Shaping a minibinder against a Panacea domain protein

A phenylalanine sits in a loop of our target, a Panacea domain-containing protein from Gammaproteobacteria. It shares the binding site with tyrosines, aliphatic side chains and many acidic residues. Every structure and outcome that follows is a model's prediction, untested at the bench.

Here is the target: MNVEKALDVMHYFVNKLGGVTTDVKLMKLMYFADRKALLDTGFPITDDSYYIMNRGPILSSSLDLINHCPEEFLSVFENPTNKNEGGYPVKEINLRRDSVRQHDYLAEIEMEILDEIFNELGGMTTNEIVRYAHNDNFCPEWNFPEGRAKPLPIDAILHAHGVAREEAINIVQDINYYR

And here is the starting binder, 69 residues long: SDEEEEEIEIDEQVLERLERRAMAIKQRIELAMKRKNEETAEKLLKLFDKFLAEIPEVKKKIERQRRRQ

Predicted starting complex, target first:
Amino acid sequence: MNVEKALDVMHYFVNKLGGVTTDVKLMKLMYFADRKALLDTGFPITDDSYYIMNRGPILSSSLDLINHCPEEFLSVFENPTNKNEGGYPVKEINLRRDSVRQHDYLAEIEMEILDEIFNELGGMTTNEIVRYAHNDNFCPEWNFPEGRAKPLPIDAILHAHGVAREEAINIVQDINYYR
Amino acid sequence: SDEEEEEIEIDEQVLERLERRAMAIKQRIELAMKRKNEETAEKLLKLFDKFLAEIPEVKKKIERQRRRQ
Repeated sequence: MNVEKALDVMHYFVNKLGGVTTDVKLMKLMYFADRKALLDTGFPITDDSYYIMNRGPILSSSLDLINHCPEEFLSVFENPTNKNEGGYPVKEINLRRDSVRQHDYLAEIEMEILDEIFNELGGMTTNEIVRYAHNDNFCPEWNFPEGRAKPLPIDAILHAHGVAREEAINIVQDINYYR
Repeated sequence: SDEEEEEIEIDEQVLERLERRAMAIKQRIELAMKRKNEETAEKLLKLFDKFLAEIPEVKKKIERQRRRQ
């Protein structure tokens, strides 16, 4: 995964949210943006891997940035702080005051997709977007039957959203070639 | 038939996604060239050429399906 591109996506959302959000909400916004890009264009925005977790899908390497706080992450965000939101633990993500990014790693079509996701979901609270991610109509690919994290491969996402098998194979092959 | 109309709808969705994929790849190529990332630009150019070749073939398939109705 290109860390600078992932940071551009994170900055894009957190900046539009007024400089603060939760790790849980940020992960959902990024997941649904990658999913929309995948369904609309055959490529996700990030080159991340997805996992199904208790509070919905996540992006594995992007979540590692939040949890491990490497220098690249801290050049954009303050150290996340542990909070409790609605009885559940979250990490609060704050932009640094001096953080300015031009989003040089994002294509125009990718920013359009980020805007569409923000317009649809950005106004939701953390608990609301988790409920959205648990809804079979909006996130049929989420299946958490045993309460443990499991990989969510791209072909499972495509299948859950009705992409024909032959097209799905071609999409996965092109993504693997590019990565 | 209903089966034939479903095939046309599926192929039209494939065409729309191919066109959006070509646009997305073109914009990624532009970013890679601006950043002088020659390896990424070369891979994306190969994918772009593939999609440019596929789009006319899917359009011809849809035209043949419509003529049979």

That phenylalanine is the target's F43, met by I25 from the binder's first helix and L47 from its second. Swaps always name binder residues, and each variant is compared with its parent, the best design so far.

Should V14A and R17Q go into affinity maturation? No; they are predicted to undermine binding. On the first helix, position 14 has no steady contact either way, but R17 trades a salt bridge with target E167 for a glancing touch on D40. The binder shifts and its I25 leaves target F43, so the arginine may help hold it in register.

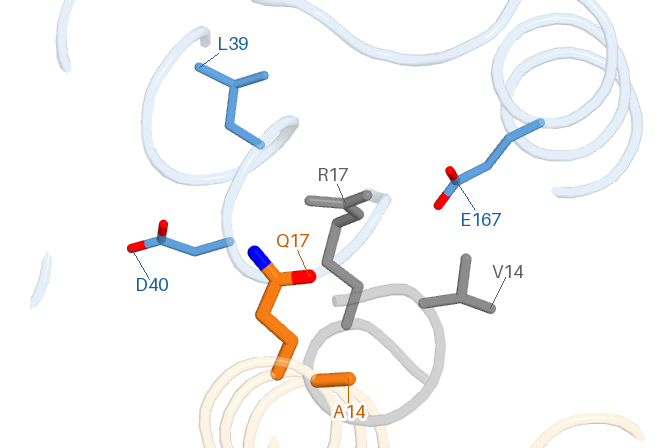
R17Q and V14A near target L39, D40 and E167, with old side chains gray, new ones orange and target residues blue. Throughout, dashed lines are the polar contacts of just the one model drawn; the discussion ignores those that don't recur across predictions.

Can L31E with L47P be regarded as beneficial? No, the pair is computed to be about neutral, and the parent stays. Yet the binder sits differently: position 31 leaves target L106 and A107, and position 47 moves from target F43, D174 and Y177 to T41. A similar outcome in another pose says little about whether those leucines are dispensable.

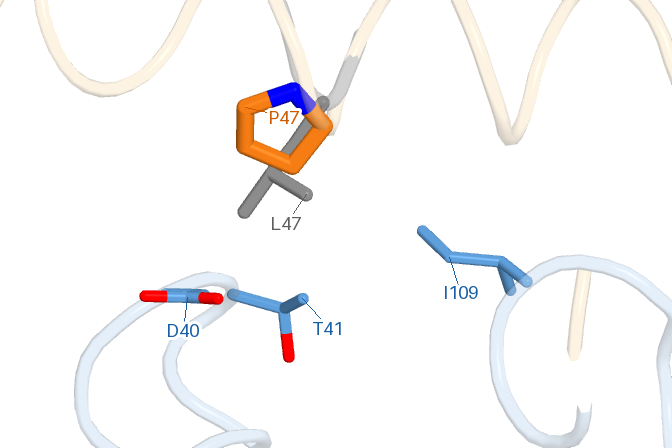
L47P with target D40, T41 and I109, the old binder laid onto the new pose.

Would T40Q and K46V hurt the binder's grip? No, they are predicted to improve it, and both are kept. These second-helix positions only grazed the target before. Now Q40 hydrogen-bonds to the backbone of target Y178, V46 rests against target Y177, and binder L47 also reaches Y178. Closer engagement of the tyrosine pair plausibly explains the gain.

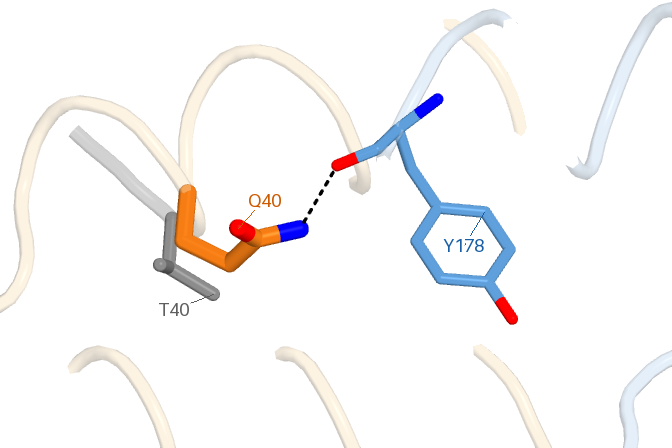
T40Q beside target Y178.

Should we expect I10Y and L31I to boost binding? Yes, a boost is predicted, and this variant becomes the parent. Position 10, previously without a steady partner, hydrogen-bonds to target E167. Further along the first helix, I31 keeps the contacts with target L106 and A107 and adds Y105. Either swap could be responsible.

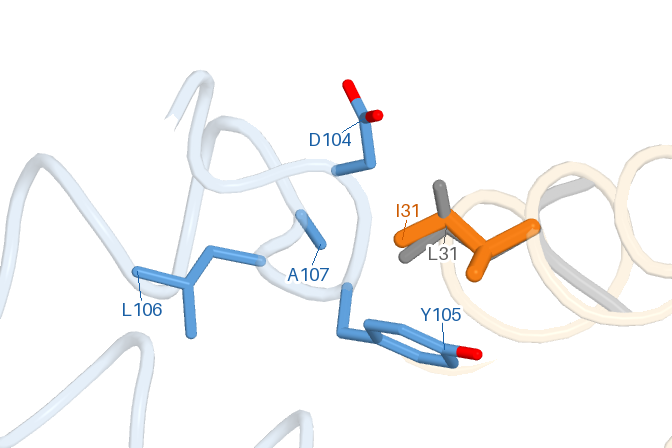
L31I against target D104, Y105, L106 and A107.

Is the R20K and L44D version a better binder than its parent? No, it is modelled as a poorer one. K20 lies against target T41 and I109 but gives up a hydrogen bond to the D40 backbone. D44 still touches target Y178, while binder R28 loses its bonds to target D47 and Y178. An added carboxylate may be unwelcome on so acidic a surface.

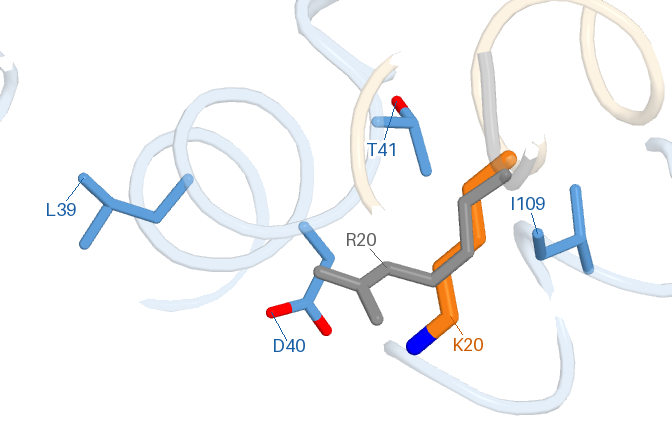
R20K among target L39, D40, T41 and I109.

Do R35M and L44A belong in the next round? Yes; they are predicted to strengthen binding, and both go forward. M35 stays against target D104 and Y105 without the former salt bridge to D104, and A44 still reaches target Y178. Binder R17 gains a hydrogen bond to the backbone of target L39. Binder R28 loses the same bonds as in the previous variant, so their loss alone is unlikely to explain that decline.

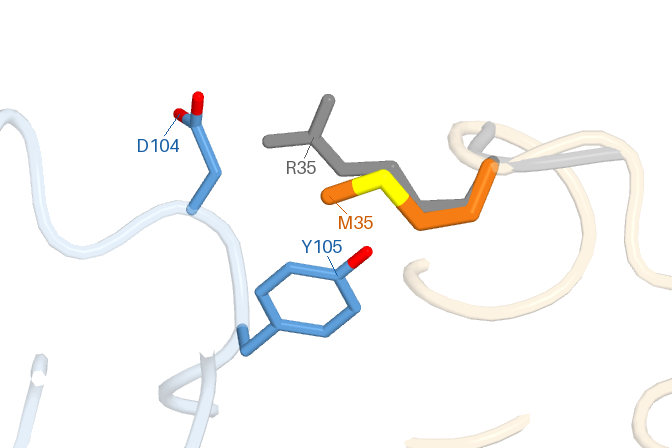
R35M beside target D104 and Y105.

Can R17K, Q27K and L47E be counted as helpful? No, they are predicted to be severely detrimental. In the parent, R17 pairs with target E167, Q27 hydrogen-bonds to the backbone of target E108 and I109, and L47 nestles among the target's aromatic rings. The variant cannot be placed reliably, so its contacts are unknown, though burying a glutamate near target D174 would probably be costly.

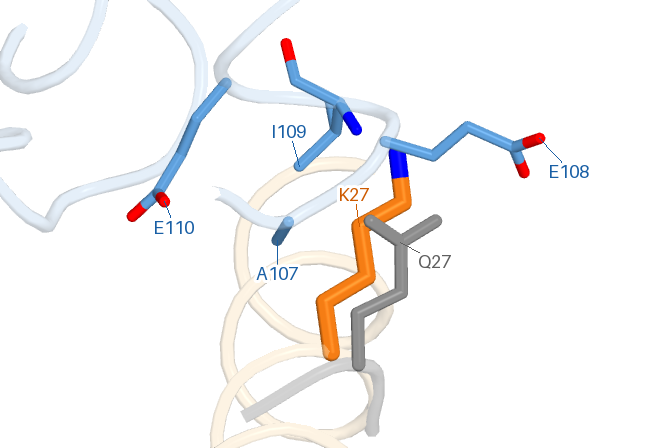
Q27K with target A107, E108, I109 and E110, the variant laid onto the parent's pose.

Would V14L and V46L loosen the grip? No, predicted binding holds steady, and the parent stays. The valines sit against target E167 and Y177 respectively, whereas the leucines only brush them. A longer side chain need not make a closer contact.

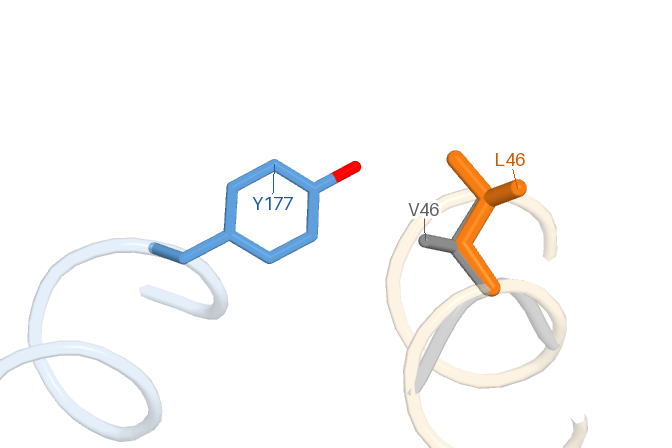
V46L beside target Y177.

Is a boost likely from R17Y, R21L and R28E? No, expect a steep decline. The three first-helix arginines lose their salt bridges to target E167, D174 and E110, and the pose shifts. Y17 and L21 find contacts around target T41, while E28 pairs with target K5 but faces the like charge of E110. Lost charge complementarity is the likely cost.

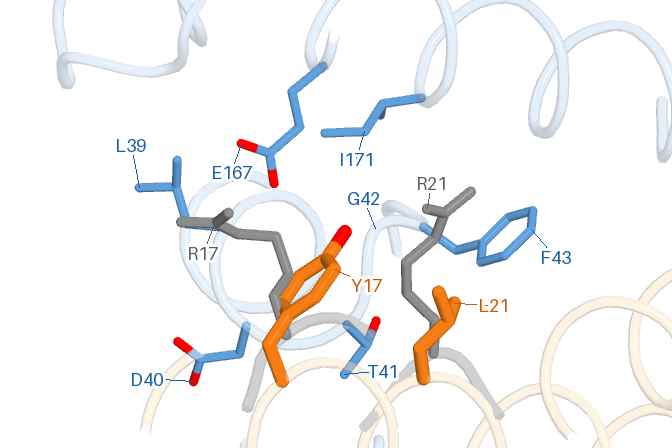
R17Y and R21L with target residues L39 to F43, E167 and I171.

Does the R20N, R21K and I25M variant bind better than its parent? Yes, it is predicted to, and it takes over. N20 hydrogen-bonds to the backbone of target D40 and touches T41 and I109, while M25 keeps the contacts with target F43 and Y178. K21 settles by target G42, giving up the salt bridge to D174. The new backbone bond may help offset that loss.

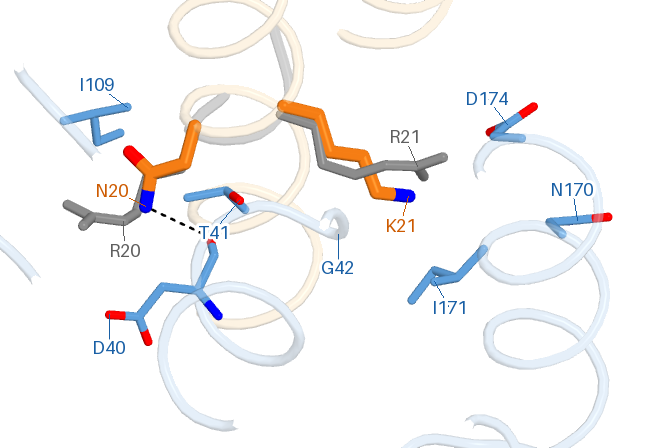
R21K and R20N near target D40, T41, G42, I109 and D174.

Should M25F, Q27E and M35R be taken forward? No; they are computed to weaken binding. F25 touches the same rings as methionine did, and R35 keeps target Y105 but loses D104. E27 retains the backbone bond to target E108 and loses the one to I109. Glutamate lacks glutamine's amide donor and brings negative charge to an acidic stretch, which may explain the decline.

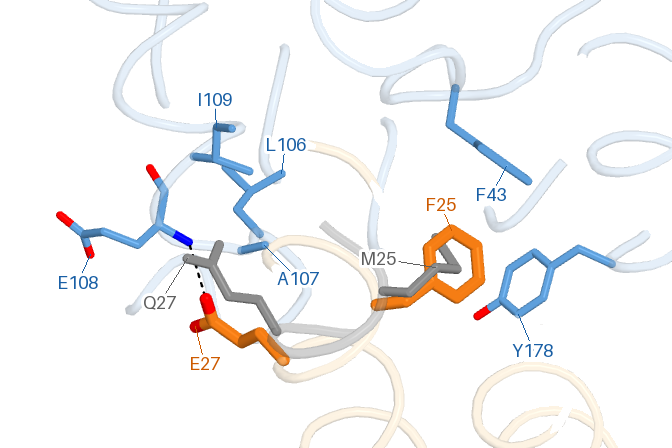
Q27E and M25F with target F43, A107, E108, I109 and Y178.

Are V46Y and K61V beneficial for engaging the target? No, they are predicted to be inconsequential, and the parent stays. Tyrosine leans on target Y177 as valine did, and position 61, further along the second helix, has no steady contact before or after.

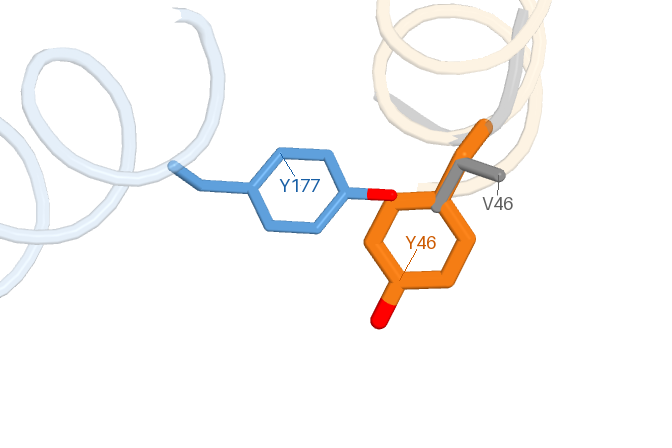
V46Y beside target Y177.

Would E7K and L47A hurt the binder's hold? Yes, predicted binding weakens greatly. Position 7 has no lasting partner in either form. A47 still touches target Y177 and Y178 but no longer reaches F43 or D174, which suggests that leucine's bulk fills a space at the heart of the interface.

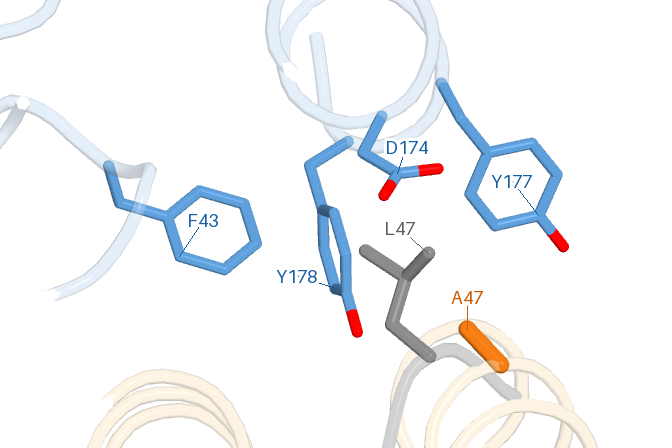
L47A among target F43, D174, Y177 and Y178.

Should we expect stronger binding from E4Y and Q40V? No, little change is predicted, and the parent stays. Position 4, near the start of the first helix, finds no steady partner as either residue. V40 still rests on target Y178 but cannot make glutamine's hydrogen bonds to it. Meanwhile binder Y10 gains bonds to target E167 and the backbone of A164, which may compensate.

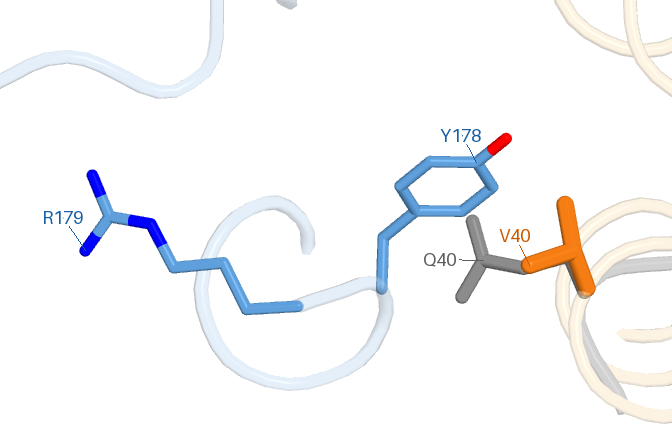
Q40V beside target Y178 and R179.

Is the R17V, N20Y and M25F version a better binder than its parent? No, it is predicted to be a far poorer one. V17 loses both the salt bridge to target E167 and the backbone bond to L39. Y20 touches target I109 but forfeits the D40 backbone bond, while F25 keeps methionine's partners. The missing polar anchors are the probable cause.

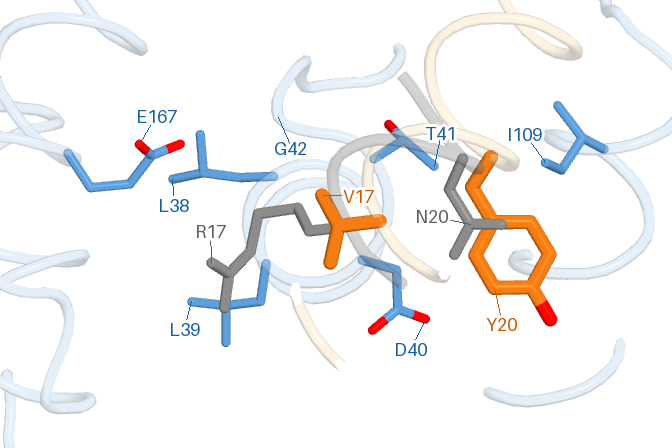
R17V and N20Y with target residues L38 to G42, I109 and E167.

Should A24L, V46Y and E57Q go into affinity maturation? Yes; they are predicted to boost binding, and all three are kept. On the first helix, A24 only skims target T41 and I109, whereas L24 presses against target F43, I109 and E110. Y46 keeps valine's contact with target Y177, position 57 has no steady partner either way, and binder Y10 picks up bonds to target A164 and E167. Leucine filling a hydrophobic gap is a plausible reason for the gain, though no variant tests it alone.

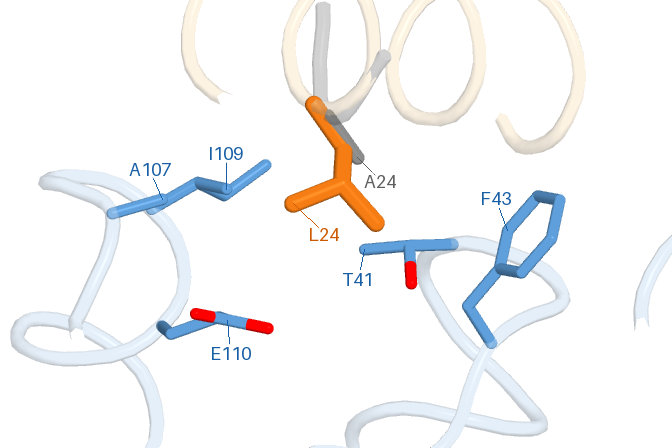
A24L among target T41, F43, A107, I109 and E110.

That variant is the best overall, with a confidently modelled interface and far better predicted binding than the starting design: SDEEEEEIEYDEQVLERLENKAMLMKQRIEIAMKMKNEEQAEKALYLFDKFLAEIPQVKKKIERQRRRQ

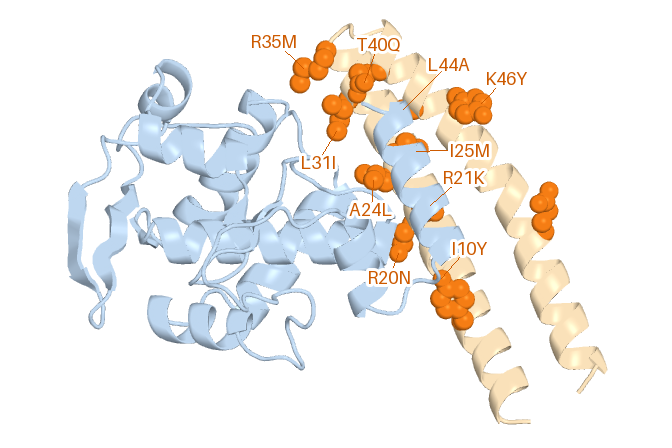
The whole final complex, with the target pale blue, the binder pale orange and the side chains that differ from the start as orange spheres.

So what does this target want from a binder? The predictions favor a hydrophobic centre around target F43, supplied by binder L24, M25, L47 and F51. Around it they favor polar anchors: arginines at 17 and 28 for target E167 and E110, and neutral amides at 20 and 27 for the target backbone at D40, E108 and I109. At the edges, binder I31 and M35 cover target Y105, while binder Q40, K43 and Y46 meet target Y177 and Y178. Positions 40 and 46 appear fairly tolerant of change.

And what should we avoid? Every variant that replaces binder R17 is predicted to bind worse, although each carries other swaps too. With the same caveat, the predictions disfavor a charge at 27, a small side chain at 47, and carboxylates at 28, 44 or 47, where they face an already acidic target.